Side-chain changes in a nanobody against a bacterial Fe2OG dioxygenase domain-containing protein

The surface covered by this nanobody was largely helical, bordered by a glycine-containing loop and a short stretch of strand. It belonged to a bacterial Fe2OG dioxygenase domain-containing protein, called the target below.

Target sequence: MELTPQEIQLFRHNGFIKLPTQLSTDHVVALKTAALKDMAEAVEPVVKQNDRIVRISAVWERGGIFRETITCDEILNPLESLLGPDIEFLLNRHNHVYLRDAGSSHSLALHRDVRHWSRTIATVLVYLEDTNLENGCTRIVPGSHHLPAFANLKDDGVREIAASQTIPLPMPAGGLLAIDSMIIHSTGINHTDRTRMSMTLGYHSADELASGDNPKKVLVRGERPYRGNDKPREY

Starting nanobody sequence: QLQLVESGGGLVQAGGSMRLSCAASRNIIEYVMGWHRQAPGKQRELVAKIGLVTITYADSVKGRFTISRDNTKNTVYLQMNSLKVEDTAVYYCAAREYGSTENYWGQGTQVTVSS

In silico complex, binder last:
């Protein structure tokens, strides 16, 4: 499903959009099952807090349902409206499934996923349960992706404004959220007695400038018709 | 190399049904499997594709065609119901590894729908 021009403009202005597409219930169940199996078996790489696994990384490399999810039409079709027809997935930026345990106070504080990039990186968050205020849904600062890269959260004025302008983004299970990777965002606390799981995936256009081949990128849609525009000018 | 062999094509009257099969030479779990077709003088077009949990149909076949896979037999099927003359084409089985832009192709099987 393509995005409308209005949806594209809202993404560019606000730095996020709830995608009109959704994963099926069967897709969500299969993805959760595979992620829980890898977490239970501690299949590296993992991230732990207090001896509990809170994240599995390198999910593309795990194959199967993880690769199917990263390459599915529900994600890539609307992303073509945001990034163009030639899309790469980033193995070393947002290639994770995150688990938030019941009562967990461990959330990501307000942050940006990247600080410097020449083209938009779209982060897609895949929600594997309903998320709401009670279980620590994603929170964002609308429009904050427009702030300069050096206007980071260490500046007290910027930090205070960002904190005061956060909004919660409840999402249904199977829901898909696209954010500009420069957007300031966080997660809330999970106050419930249930876990909540999400998958975080980073994409950019294949026309992003690079000084050479990058083995940490995988072409997932279209072609690389151009390797950049960094050829020396004769004048 | 992955080899794909289609079977089940032939002649059928409009309104009829036909089932195509595609046998793969090895395990298909890491592949998106699919069917494409090419009518005379037209470009090859996607008919249906199937992953582990995802299925996509071309709009022209939705509600009439059903794709399925049997991973234990390394086989993909296309059940075609309510066939129309416009469905006449060579049907090709396709396989693509996740993250690849290149398909493996079968040799194709002719489906002819007569009025």

Every structure and effect described here came from a model that predicts structures, and binding was never measured. Residues are numbered sequentially along each chain, without an antibody numbering scheme. All changes were made in the nanobody, each time on the parent, meaning the best design so far.

1. The first variant had asparagine in place of Gly51 in CDR2 and arginine in place of Tyr98 in CDR3. Gly51 had grazed target Glu68, while Tyr98 had packed against target Arg67 and Glu68 and hydrogen-bonded to the latter. The pair was predicted to be strongly deleterious. No reliable pose emerged, so neither change could be singled out, although a new positive charge beside Arg67 may have been unfavorable.

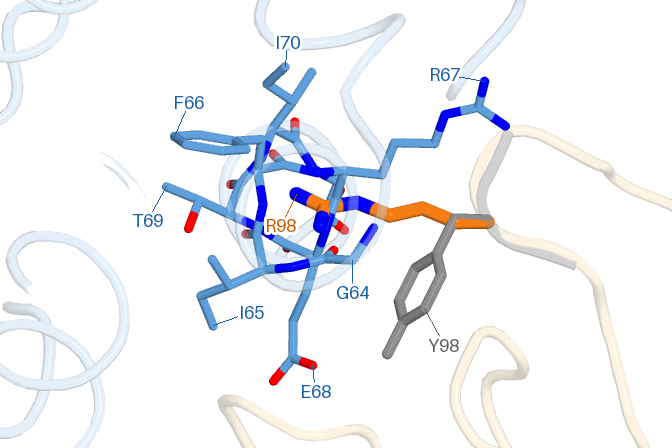
Arginine in place of Tyr98, overlaid on the parent's pose near target Arg67 and Glu68, with the old side chain gray, the new one orange and target residues blue. These views use one predicted model apiece and draw its polar contacts as dashes; only those that persist from model to model count as bonds in the text.

2. Histidine in place of Glu30 in CDR1 came with phenylalanine in place of Gly99 in CDR3. Glu30 had hydrogen-bonded to the backbone of target Gly64, and Gly99 had lightly brushed target Trp60, Thr71, Val218 and Leu219. These changes were predicted to weaken binding greatly. The nanobody could not be placed with confidence, perhaps because a ring did not fit where glycine had sat.

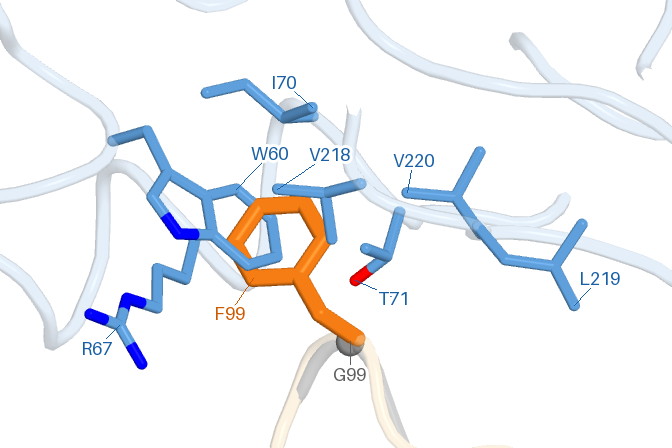
Phenylalanine in place of Gly99, overlaid on the parent's pose near target Trp60, Thr71, Val218 and Leu219.

3. This variant carried only methionine in place of Val53, a CDR2 residue that had packed against target His27 and Ile65 and hydrogen-bonded through its backbone to target Glu68. The change was predicted to be highly deleterious, and left no dependable pose. Since both side chains are hydrophobic, the site probably favored valine's compact, branched shape.

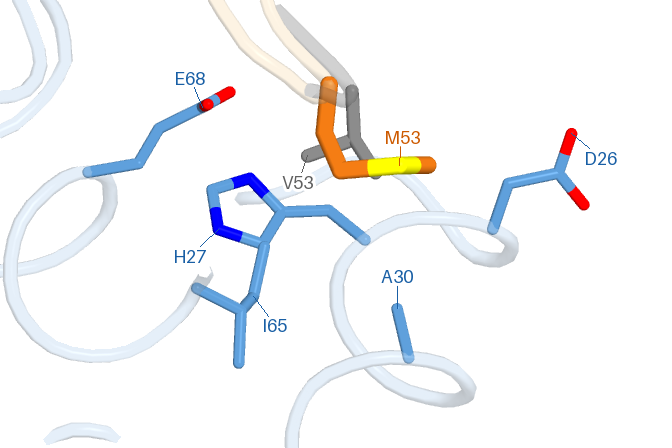
Methionine in place of Val53, near target His27, Ile65 and Glu68.

4. Tyrosine in place of Glu30 was paired with phenylalanine in place of Val53. The old residues had contacted the target at the Gly64 backbone and at His27 and Ile65, respectively. Binding was predicted to weaken sharply, and the pose was uncertain. As with methionine, extra bulk at position 53 may have contributed.

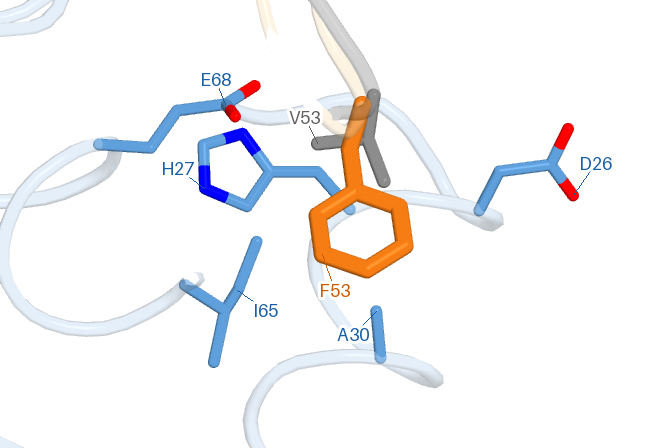
Phenylalanine in place of Val53, overlaid on the parent's pose near target His27 and Ile65.

5. Next came asparagine in place of Glu30, the partner of target Gly64, and tryptophan in place of Gly99, which had lain near target Trp60 and Leu219. The combination was predicted to be severely deleterious. No convincing complex formed in the model; crowding at position 99 and loss of the carboxylate were both plausible causes.

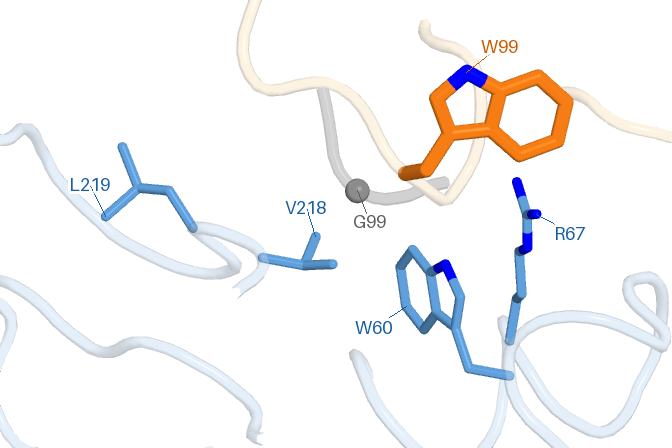
Tryptophan in place of Gly99, overlaid on the parent's pose near target Trp60, Arg67 and Leu219.

6. Phenylalanine in place of Tyr98 accompanied asparagine in place of Thr101, both in CDR3. Tyr98 had rested on target Arg67 and Glu68, and Thr101 on target Leu219. The pair was predicted to be beneficial, and this variant became the parent. Phe98 kept the packing without the hydrogen bond to Glu68, while Asn101 hydrogen-bonded to the backbone of target Gly222. That new bond may have helped, but the two changes were not separated.

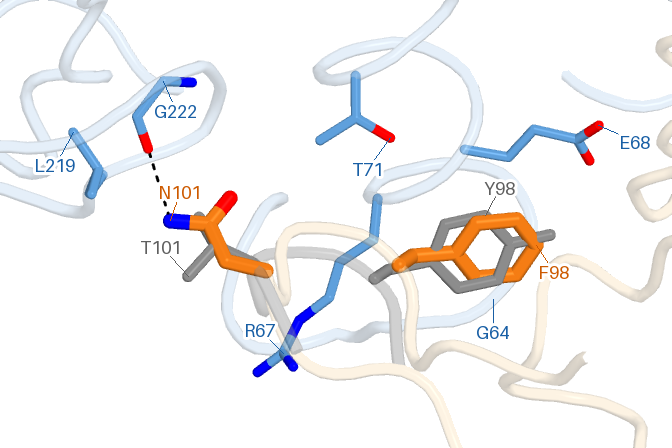
Phenylalanine in place of Tyr98 and asparagine in place of Thr101, near target Arg67, Glu68, Leu219 and Gly222.

7. Tryptophan in place of Val32 in CDR1 was combined with threonine in place of Asn101. Val32 had made no lasting target contact, whereas Asn101 had bonded to target Gly222. The changes were predicted to strengthen binding, and both were carried forward. Trp32 packed against target Glu68 and Cys72, and the restored Thr101 against target Leu219 and Arg221. The large indole probably bridged a gap that valine could not.

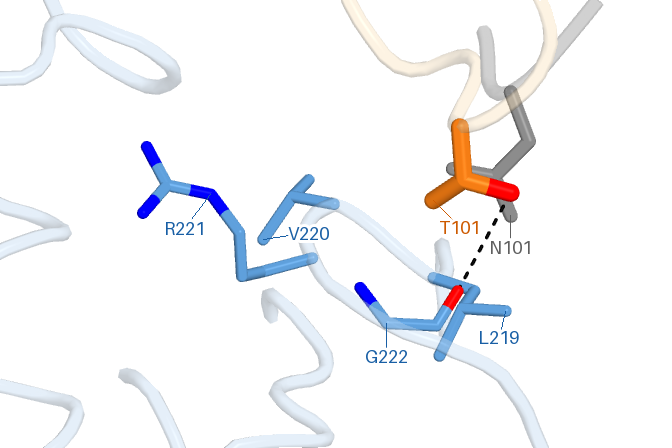
Threonine in place of Asn101, near target Leu219, Arg221 and Gly222.

8. Tyrosine in place of Phe98 returned a hydroxyl to the ring lying on target Arg67 and Glu68. This was predicted to be neutral, so the parent kept Phe98. The hydrogen bond to Glu68 reappeared, and nanobody Trp32 gained one to target Thr71; such bonds may only repay the cost of shedding water. This variant differed from the start by Trp32 alone, which pointed to tryptophan as the main source of the gain so far.

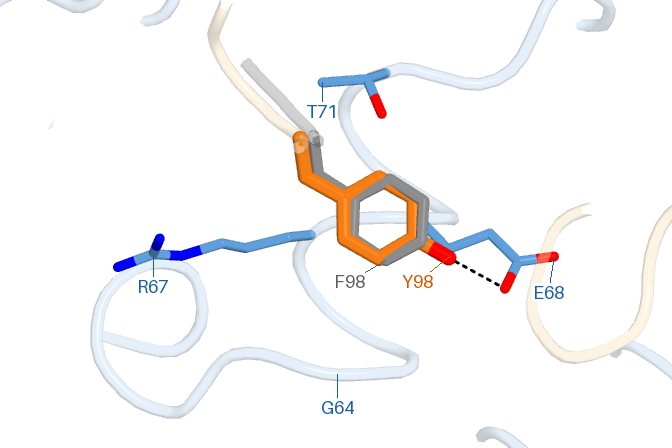
Tyrosine in place of Phe98, near target Arg67, Glu68 and Thr71.

9. Glutamine in place of Glu30 came with valine in place of Gly99. Glu30 had touched target Gly63 and bonded to Gly64, and Gly99 had skimmed the patch around target Trp60. The pair was predicted to weaken binding markedly, with no trustworthy pose. Even valine may have been too large at position 99, though the simultaneous loss of Glu30 left that open.

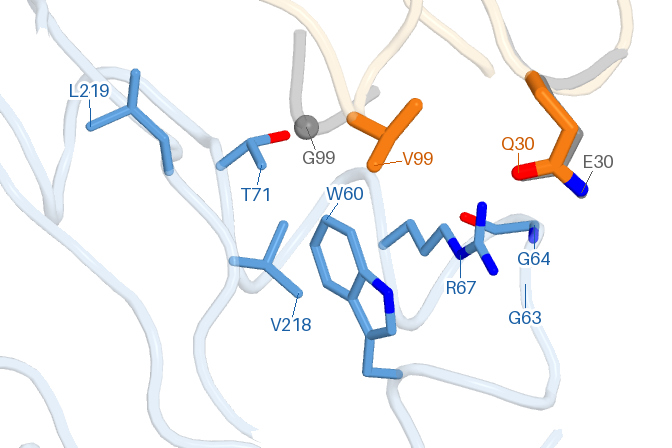
Valine in place of Gly99 and glutamine in place of Glu30, near target Trp60, Gly63, Gly64 and Leu219.

10. Arginine in place of Glu30 reversed the charge of the residue contacting target Gly63 and Gly64. It was predicted to be deleterious. Arg30 held no consistent contact with the target. A carboxylate can accept a hydrogen bond from a backbone NH and arginine's side chain cannot, which likely explained the loss.

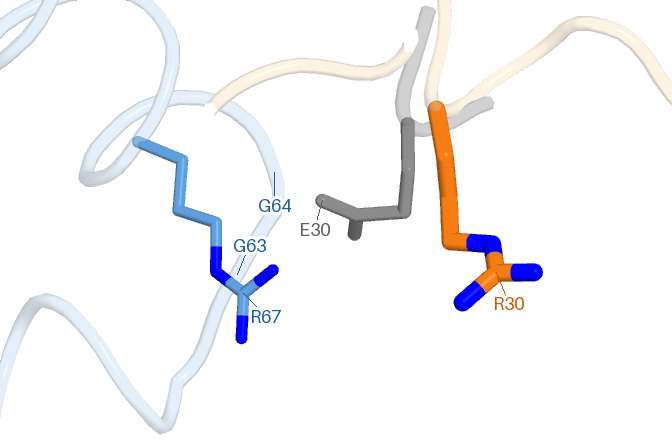
Arginine in place of Glu30, near target Gly63, Gly64 and Arg67.

11. Leucine in place of Ile29 altered a CDR1 residue that had lacked any stable target contact. The change was predicted to be beneficial and entered the parent. Leu29 only grazed target Gly64, too little to explain the gain. Its different branching may have helped the loop settle.

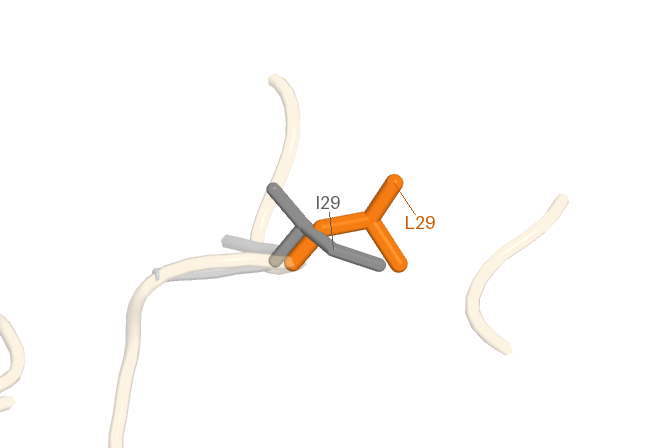
Leucine in place of Ile29, with no target residue near enough to be drawn.

12. Tyrosine in place of Glu30, the residue set against target Gly63 and Gly64, was now tried alone. It was predicted to be strongly deleterious. Tyr30 lay against Gly64 but made no hydrogen bond to it, suggesting that ring packing could not substitute for the carboxylate's polar contact.

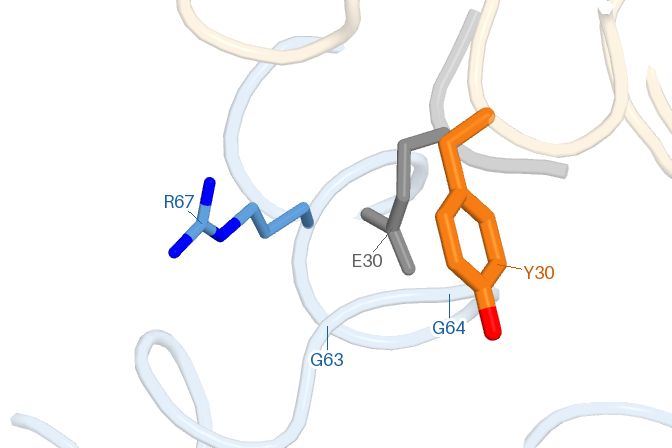
Tyrosine in place of Glu30, near target Gly63, Gly64 and Arg67.

13. This variant had histidine in place of Gly51, which had just reached target Glu68, and valine in place of Phe98, which had covered target Gly64, Arg67 and Glu68. Binding was predicted to weaken greatly, and no pose was credible. Histidine may have crowded Glu68, or valine may have been too short to replace the ring.

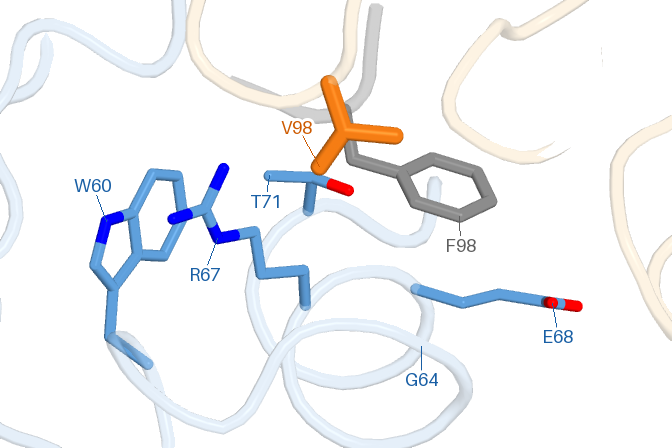
Valine in place of Phe98, near target Gly64, Arg67 and Glu68.

14. Isoleucine in place of Leu52 in CDR2 was joined by glutamate in place of Phe98. Leu52 had packed against target Gly64 and bonded through its backbone to target Glu68; Phe98 had also touched both. The result was predicted to be highly deleterious. The pose was unresolved, but repulsion between the new glutamate and Glu68 was a reasonable suspect.

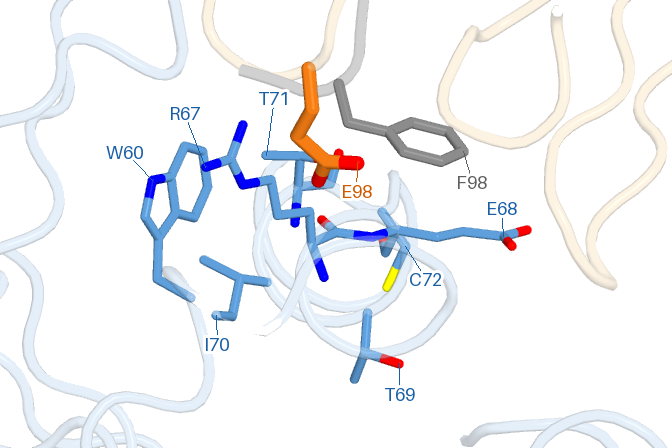
Glutamate in place of Phe98, overlaid on the parent's pose near target Arg67, Glu68 and Thr71.

15. Glycine in place of Val53 came with valine in place of Thr101. Val53 had leaned on target His27 and Ile65, and Thr101 on target Leu219 and Arg221. Together they were predicted to weaken binding severely. Gly53 kept the backbone bond to target Glu68 but lost the packing, and Val101 merely brushed target Gly222. Nanobody Leu52 now reached Ile65, apparently too little compensation for the two lost patches.

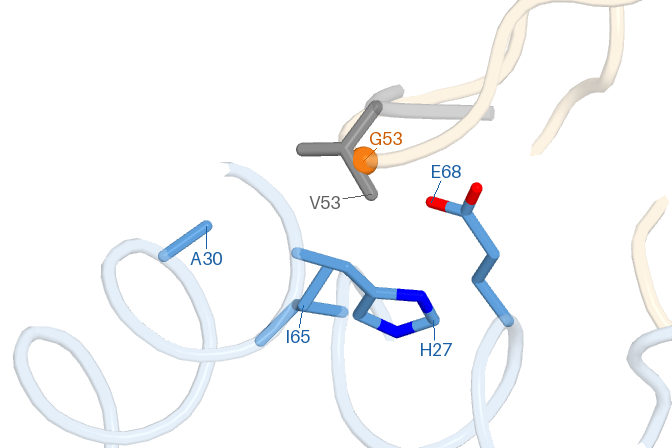
Glycine in place of Val53, near target His27, Ile65 and Glu68.

16. Arginine in place of Gly51 was combined with alanine in place of Thr54 in CDR2. Gly51 had sat beside target Glu68, which Thr54 had engaged through packing and through backbone and side-chain hydrogen bonds. The pair was predicted to be very deleterious and gave no reliable pose. Added bulk or the missing hydroxyl may have outweighed any attraction between arginine and Glu68.

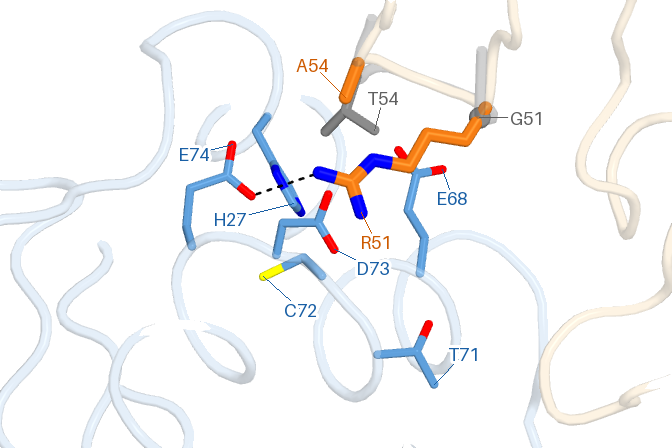
Arginine in place of Gly51 and alanine in place of Thr54, near target Glu68, Cys72 and Asp73.

17. Alanine in place of Gly51 accompanied asparagine in place of Phe98. Glycine had grazed target Glu68, and the ring had spanned target Gly64, Arg67 and Glu68. These changes were predicted to weaken binding sharply, leaving the nanobody's placement uncertain. Loss of the ring, an added methyl in a tight space, or both could have been responsible.

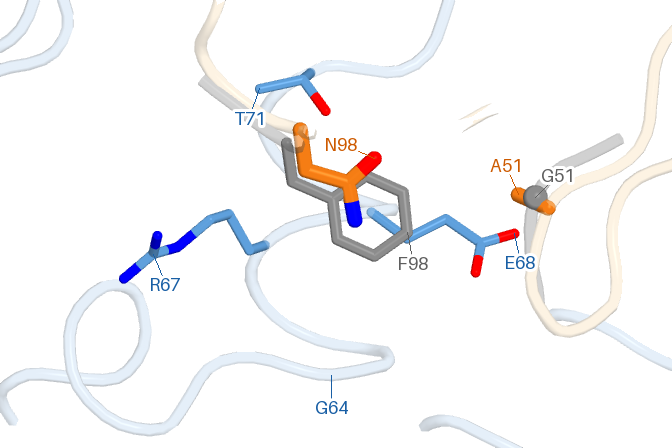
Asparagine in place of Phe98 and alanine in place of Gly51, near target Gly64, Arg67 and Glu68.

The best design overall was variant 11, which differed from the start by Leu29, Trp32 and Phe98. It was predicted to bind far better than the starting nanobody, although its interface was modelled with only moderate confidence.

Final nanobody sequence: QLQLVESGGGLVQAGGSMRLSCAASRNILEYWMGWHRQAPGKQRELVAKIGLVTITYADSVKGRFTISRDNTKNTVYLQMNSLKVEDTAVYYCAAREFGSTENYWGQGTQVTVSS

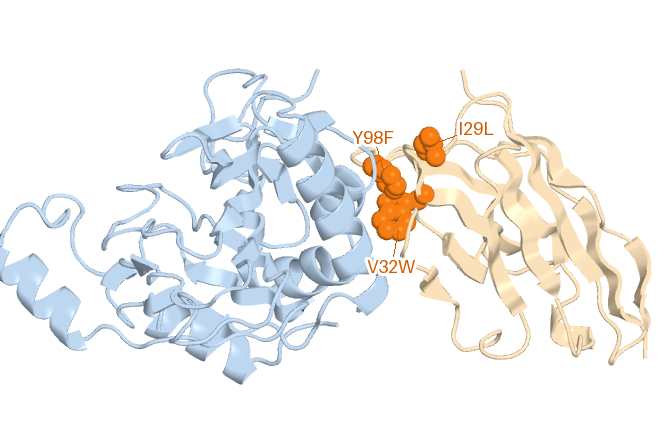
The final complex, with the target pale blue, the nanobody pale orange and the side chains that differ from the start as orange spheres.

The predictions favored a binder built around target Glu68, holding it with backbone hydrogen bonds from nanobody positions 52 to 54 and with the Thr54 hydroxyl. They also favored aromatic packing against it, from tryptophan at position 32 and either phenylalanine or tyrosine at 98. Around this center, the preferred nanobody residues were glutamate at 30 for the backbone of target Gly64, leucine at 29, and a compact valine at 53 for target His27 and Ile65. Nanobody Thr101 covered the target strand, where asparagine also appeared acceptable, and nanobody Lys49, never varied, formed a salt bridge with target Asp73.

The clearest things to avoid were arginine or tyrosine at nanobody position 30 and a longer side chain at 53. The predictions also argued for keeping glycine at 51 and 99 and against non-aromatic residues at 98, though that evidence came entirely from paired changes.